# Reading Side-Chain Swaps in a Nanobody Against a TonB Domain Protein

The target is a TonB C-terminal domain-containing protein from Alteromonadaceae.

Target sequence: MKYPLLAAVLPGLLLACSTNQSTDKTVKSNYSDLPISADELTRPQWQTLSRFPPRYPKKEAMARNSGCATVEYVITANNMVTGVHVIESSSTYFAKEAQQVVNKWDWAALPTTILEKPVKTQTRFEFCLENGSGNCAMDKLQAKQQCPGSDVIASVGSVVRKRDL

Starting nanobody, numbered sequentially rather than by an antibody scheme: QVQLVESGGGMVQPGGSLRLSCAASGFTFSNYRDSWVRRAPGKGPEWVSVINSGGGSTSYADSVEGRFTISRDNAKNTLYLQMNSLKPEDTALYYCARFTQTKGMQFFYWGQGTQVTVSS

The predicted pose of the binder on its target:
Amino acid sequence: MKYPLLAAVLPGLLLACSTNQSTDKTVKSNYSDLPISADELTRPQWQTLSRFPPRYPKKEAMARNSGCATVEYVITANNMVTGVHVIESSSTYFAKEAQQVVNKWDWAALPTTILEKPVKTQTRFEFCLENGSGNCAMDKLQAKQQCPGSDVIASVGSVVRKRDL
Amino acid sequence: QVQLVESGGGMVQPGGSLRLSCAASGFTFSNYRDSWVRRAPGKGPEWVSVINSGGGSTSYADSVEGRFTISRDNAKNTLYLQMNSLKPEDTALYYCARFTQTKGMQFFYWGQGTQVTVSS
Repeated sequence: MKYPLLAAVLPGLLLACSTNQSTDKTVKSNYSDLPISADELTRPQWQTLSRFPPRYPKKEAMARNSGCATVEYVITANNMVTGVHVIESSSTYFAKEAQQVVNKWDWAALPTTILEKPVKTQTRFEFCLENGSGNCAMDKLQAKQQCPGSDVIASVGSVVRKRDL
Repeated sequence: QVQLVESGGGMVQPGGSLRLSCAASGFTFSNYRDSWVRRAPGKGPEWVSVINSGGGSTSYADSVEGRFTISRDNAKNTLYLQMNSLKPEDTALYYCARFTQTKGMQFFYWGQGTQVTVSS
């Protein structure tokens, strides 16, 4: 996955390398008291953030396991992300991919006027492999209860190759 | 059962053309945004082209603009990528992807890919 697309097409990503983002480690990061704004990134002011989904973990795909992970993080007023951690997951493989993808979204490309104060939020990732029964239908994934969060990103794998295994 | 199946890949000489197809089945026809994504050997995935559900808005990576054309036939539920003036660096596994958002949830559906190889 990759909106990293960024890839070659987004030289703007390279602009972030010359910013003061390297100094964000010295910012006081005690945001433990912030309440969770659970659906923050579903709001219109964030629509320019390209939230590409995490990769499906290979081991879980080979085992034909569906799963989930919820990642909590803080977005600073300078559009930096800190405190990224998994608060719930069905396995460490799903947790790893979910945590990594949040760090890979292009936060630096956002307008700097979205937030006046840091915001704590969370994103729920659902991973599902189609087995022909409609098991990855939207209403079924939305209704799952293991991983919390109302801001949901689902990744649904191709059925043809994985079913043939 | 929802399914995306790519086809039309193969071997071709530099300067040649190929047309990829992605047959979608099991989807309710609705507001999907479709794309082609490629993964070249040793590289991460690259979003090649995107088309909206009505077909009127398209975008392309700089590396393929002017050479590749994305289109869709909603009556056949099929996505296409016409690739002209192919170069060795276009060699990759090409996936179609379908995106939708409803009820606060974002869904990304992937096919299994079709191989394109451009070499002499």

Every structure and binding outcome here comes from computation, not measurement.

## Round 1: p.Tyr109Leu

Q: Tyr109, in the binder's CDR3 loop, rests against target Val156. Should we prioritize p.Tyr109Leu when choosing which binders to make?

A: No, predicted binding falls sharply, so the starting nanobody remains the working design. The variant cannot be placed reliably on the target. Leucine is hydrophobic, but that alone apparently cannot replace tyrosine's broad ring and polar tip.

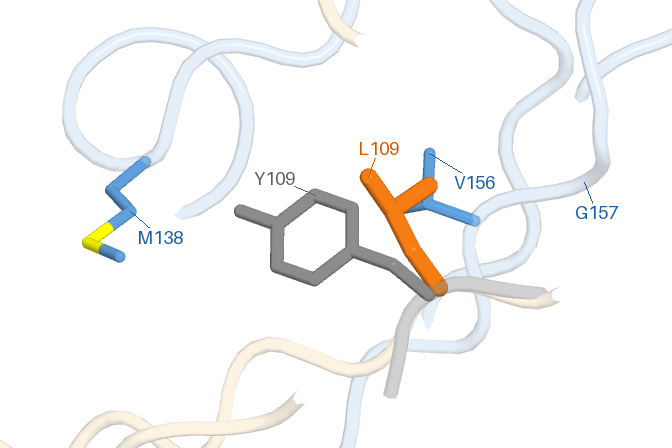
The p.Tyr109Leu swap overlaid on the earlier pose, with the old side chain gray, the new one orange, and target Met138, Val156 and Gly157 blue. Here and below, any dashes link polar atoms that lie close in one sampled model; a bond that most other predictions lack is treated as absent in the text.

## Round 2: p.Lys103Val

Q: Consider p.Lys103Val, at a CDR3 lysine that only grazes target Gln142. Does it raise, lower, or preserve binding?

A: It lowers predicted binding greatly, and no dependable pose emerges. So faint a contact does not explain the loss, though lysine's charge or flexibility may matter to the loop.

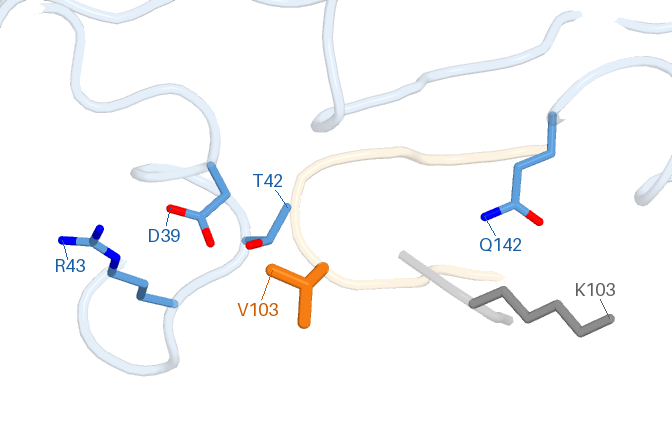
The p.Lys103Val swap overlaid on the earlier pose, with target Asp39, Thr42, Arg43 and Gln142.

## Round 3: p.Phe108Ile

Q: In CDR3, Phe108 lies against target Pro53 and Ile153, while its backbone hydrogen-bonds to that of target Ala154 and Val156. Does p.Phe108Ile strengthen the binder's hold?

A: No, the modelled hold gets much weaker, and the new contacts are uncertain. Isoleucine offers the same backbone groups, so the likely loss is the flat aromatic ring, a good partner for proline.

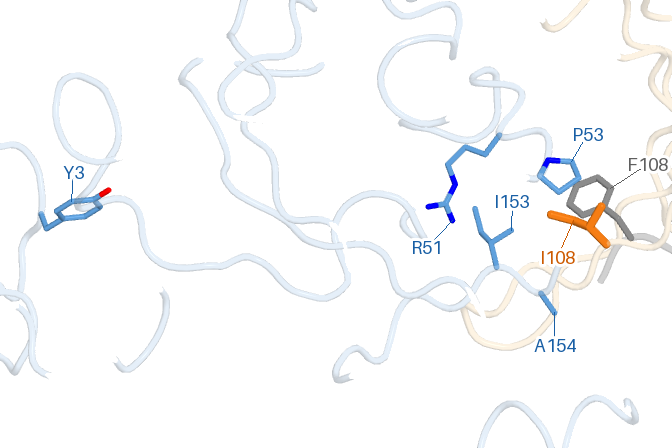
The p.Phe108Ile swap with target Tyr3, Arg51, Pro53, Ile153 and Ala154.

## Round 4: p.Tyr109Ser

Q: Return to the binder's Tyr109 and its contact with target Val156. Hypothetically, would p.Tyr109Ser make binding worse or better?

A: Worse, by prediction, with no trustworthy pose. Serine is probably too small to cover the valine, though the contacts do not explain why it costs less than leucine.

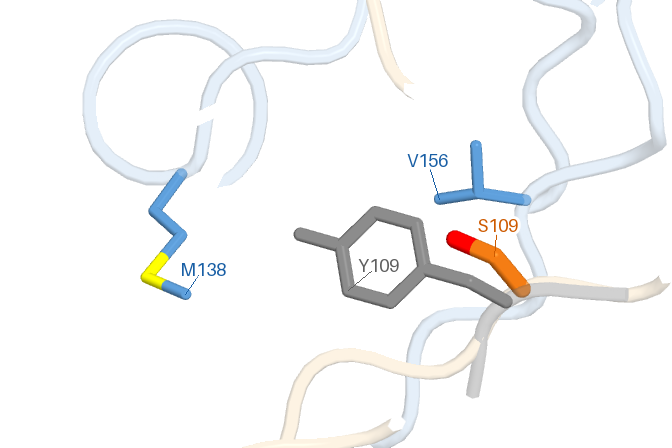
The p.Tyr109Ser swap superimposed on the earlier pose, beside target Met138 and Val156.

## Round 5: p.Lys103His

Q: The binder's Lys103 just brushes target Gln142. Is binding lost with p.Lys103His?

A: Yes, computed binding declines steeply, and the binder's placement is unresolved. Histidine is polar but shorter and mostly uncharged at neutral pH, which suggests that polarity alone cannot stand in for lysine.

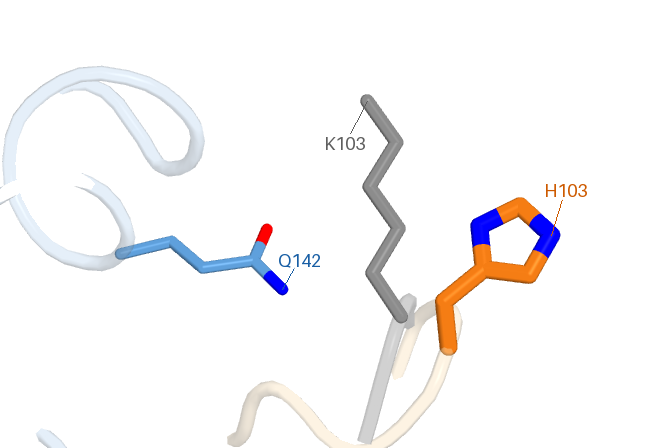
The p.Lys103His swap laid over the earlier pose, beside target Gln142.

## Round 6: p.Met105Val

Q: Met105 of CDR3 nestles against Leu141 and Gln142 on a target helix and Val152 on a target strand. Does p.Met105Val deserve priority?

A: No, binding is expected to fall. No reliable pose shows why, but short, branched valine plausibly cannot span helix and strand as methionine does.

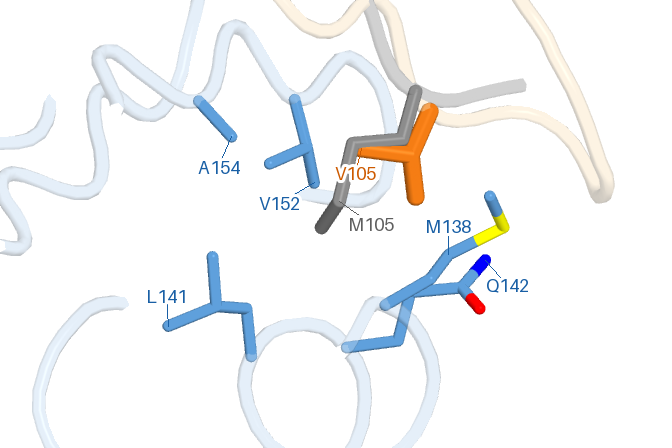
The p.Met105Val swap among target Met138, Leu141, Gln142, Val152 and Ala154.

## Round 7: p.Met105Ile

Q: Now take p.Met105Ile, replacing the same binder methionine against target Leu141, Gln142 and Val152. Does binding rise, fall, or hold?

A: It falls in the prediction, again without a clear placement. Isoleucine is close to methionine in volume, so shape and flexibility seem to count for more than bulk.

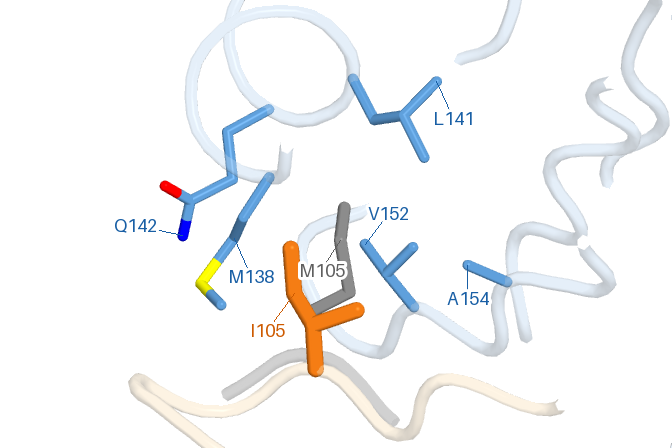
The p.Met105Ile swap among target Met138, Leu141, Gln142, Val152 and Ala154.

## Round 8: p.Arg33Leu

Q: Arg33, in the binder's CDR1, makes no consistent contact with the target. Does p.Arg33Leu tighten the grip?

A: No, the predicted grip is far weaker, and no convincing complex appears. The contacts offer no explanation. Arginine might support the binder's own loop structure or contribute charge from a distance.

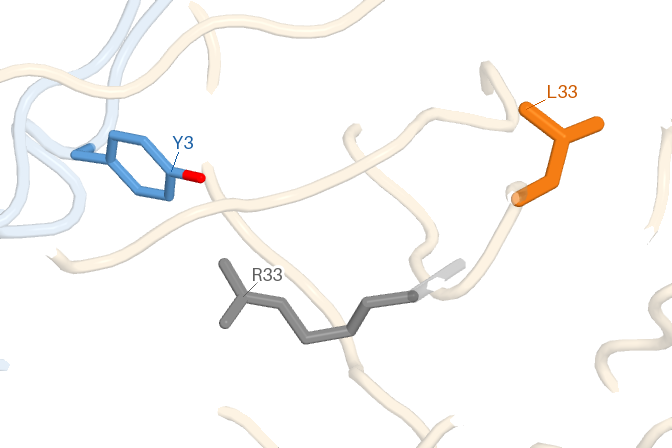
The p.Arg33Leu swap overlaid on the earlier pose, with target Tyr3.

## Round 9: p.Phe107Ser

Q: Phe107 of CDR3 presses on target Met138, Leu141 and Ala154. Would p.Phe107Ser make this a worse binder or a better one?

A: Far worse, as modelled, with no settled pose. These target residues form a nonpolar patch that a small, polar serine would probably leave uncovered.

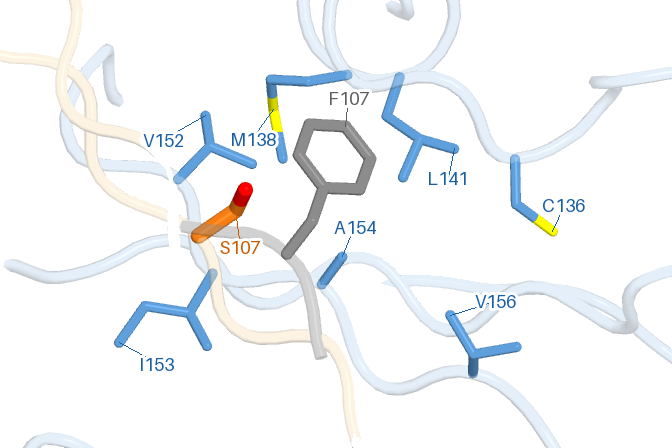
The p.Phe107Ser swap with target residues including Met138, Leu141 and Ala154.

## Round 10: p.Lys103Leu

Q: Back at the binder's Lys103, which skims target Gln142, do we lose binding with p.Lys103Leu?

A: Yes, the predicted loss is large, and the new contacts cannot be assigned. Valine, histidine and leucine all give up lysine's reach and dependable positive charge. Either could matter, and these swaps do not separate them.

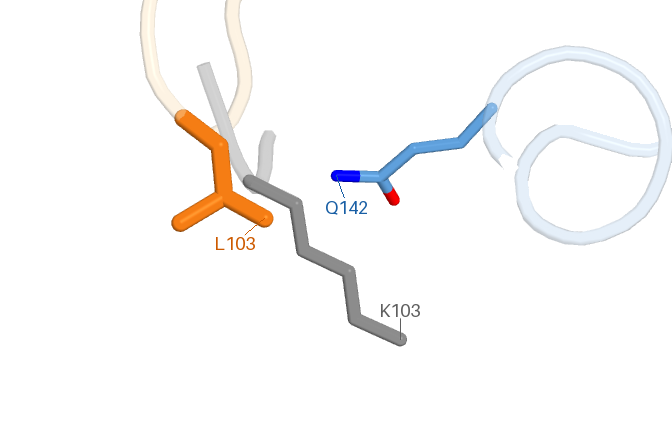
The p.Lys103Leu swap superimposed on the earlier pose, beside target Gln142.

## Round 11: p.Phe107Ile

Q: The binder's Phe107 covers target Met138, Leu141 and Ala154. Should p.Phe107Ile move up the list of binders to make?

A: Yes, predicted binding rises greatly, and this variant becomes the working design. Ile107 still meets target Met138 and Ala154 but no longer Leu141. A compact nonpolar group may fit more comfortably here. Isoleucine also favors an extended backbone, which could help its neighbors pair with the target strand.

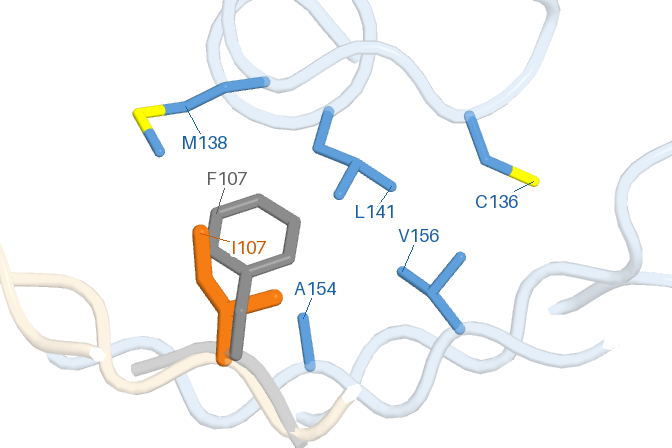
The p.Phe107Ile swap with target Cys136, Met138, Leu141, Ala154 and Val156.

## Round 12: p.Gly104Val

Q: In the working design, Gly104 of CDR3 hydrogen-bonds to target Val152, backbone to backbone. Consider p.Gly104Val: is binding raised, lowered, or preserved?

A: Lowered, by prediction. Val104 leans on target Gln142, and binder Gln112 picks up a contact with target Val160, but the hydrogen bond from position 104 disappears. The added packing apparently fails to repay the disturbed backbone pairing.

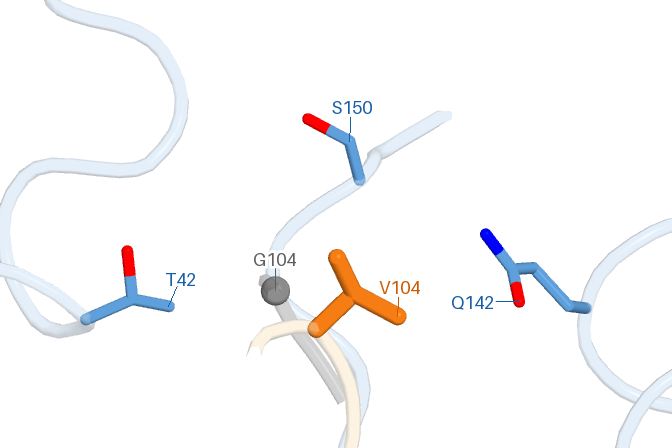
The p.Gly104Val swap near target Thr42, Gln142 and Ser150.

## Round 13: p.Met105Tyr

Q: The binder's Met105 still touches target Leu141, Gln142 and Val152. Does p.Met105Tyr strengthen the hold?

A: No, computed binding gets much weaker, with no credible pose. Tyrosine's rigid ring may be too bulky for a space that flexible methionine can follow.

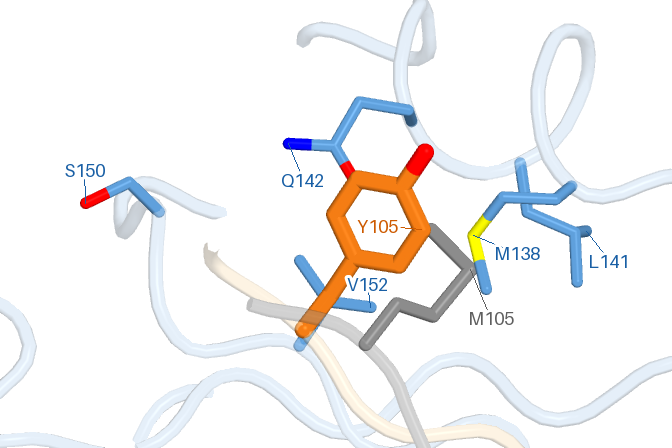
The p.Met105Tyr swap among target Met138, Leu141, Gln142, Ser150 and Val152.

## Round 14: p.Phe108Leu

Q: The binder's Phe108 sits on target Pro53 and Ile153 and pairs its backbone with target Ala154 and Val156. Suppose we make p.Phe108Leu: worse or better?

A: Much worse for predicted binding, and the placement is uncertain. Leucine branches differently from isoleucine yet also suffers heavily, which supports the inference that the ring matters.

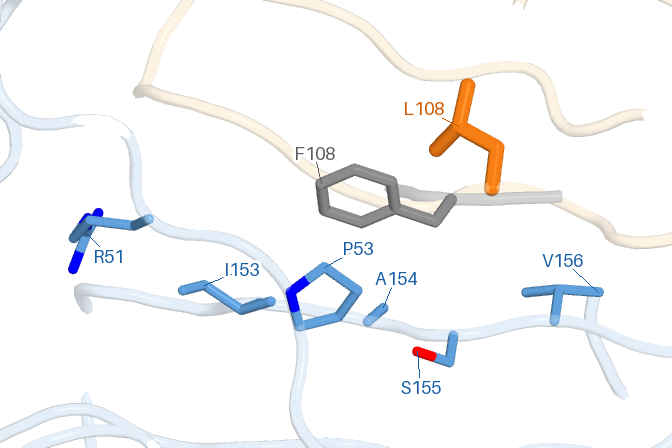
The p.Phe108Leu swap laid over the earlier pose, with target residues including Pro53, Ile153, Ala154 and Val156.

## Round 15: p.Gln106Ile

Q: Gln106 of CDR3 forms backbone hydrogen bonds with target Val152 and Ala154. Is binding lost with p.Gln106Ile?

A: Yes, modelled binding declines sharply, leaving no reliable pose. Backbone bonds alone do not explain this, since isoleucine could also make them. Glutamine's slender shape or polar tip may suit the surroundings better.

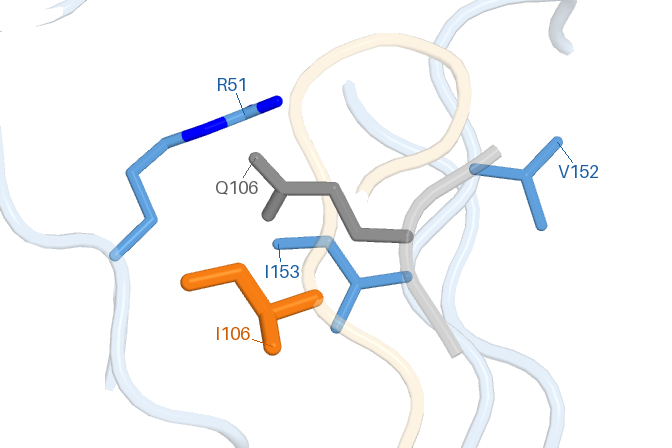
The p.Gln106Ile swap overlaid on the earlier pose, with target Arg51, Val152 and Ile153.

## Round 16: p.Gly104Asn

Q: The binder's Gly104 shares a backbone hydrogen bond with target Val152. Should we prioritize p.Gly104Asn?

A: Yes, predicted binding rises, and the swap joins the working design. Asn104 keeps the bond that valine loses and adds no new contact, so the contacts alone do not explain the gain. Asparagine tolerates many backbone angles typical of glycine while being less floppy, so it may steady the loop.

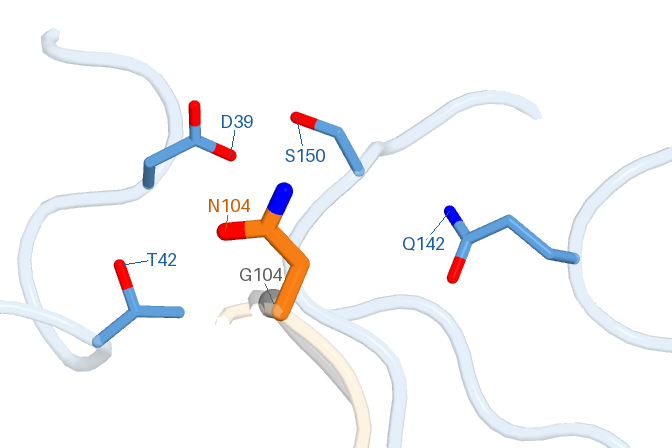
The p.Gly104Asn swap near target Asp39, Thr42, Gln142 and Ser150.

## The design with p.Gly104Asn/p.Phe107Ile

The best design overall carries p.Gly104Asn/p.Phe107Ile and is predicted to bind far better than the start. Its interface is modelled with moderate confidence.

Final sequence: QVQLVESGGGMVQPGGSLRLSCAASGFTFSNYRDSWVRRAPGKGPEWVSVINSGGGSTSYADSVEGRFTISRDNAKNTLYLQMNSLKPEDTALYYCARFTQTKNMQIFYWGQGTQVTVSS

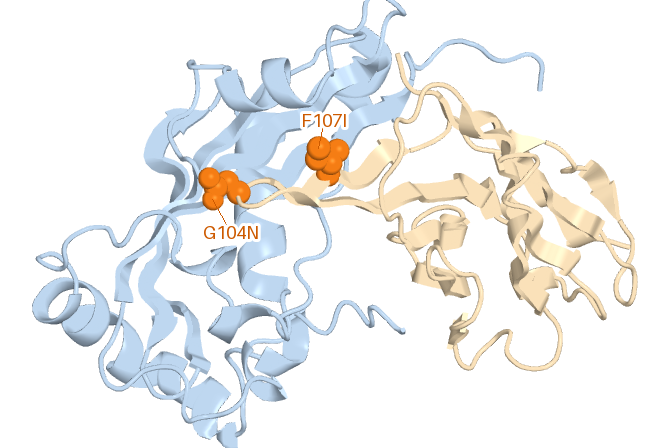
The whole final complex, with the target pale blue, the binder pale orange, and the side chains from p.Gly104Asn/p.Phe107Ile as orange spheres.

## What this target wants from a binder

The predictions favor a binder that pairs its backbone with the target strand from Val152 to Val156, here through Asn104, Gln106, Phe108 and framework Trp110. Elsewhere in the framework, Gln1 hydrogen-bonds to target Gly132, Asp62 forms a salt bridge with target Lys2, and Arg39 touches the like-charged target Arg55, though no round tests these.

Along CDR3, they favor asparagine at 104, flexible methionine at 105 between the target's helix and strand, and glutamine at 106. They prefer compact, nonpolar isoleucine at 107 against target Met138 and Ala154, phenylalanine at 108 against target Pro53 and Ile153, and tyrosine at 109 against target Val156.

They disfavor valine at 104, branched or aromatic replacements at 105, isoleucine at 106, serine at 107, and removing the rings at 108 and 109. They also favor keeping the binder's Arg33 and Lys103, where every swap tried is costly despite little or no direct contact.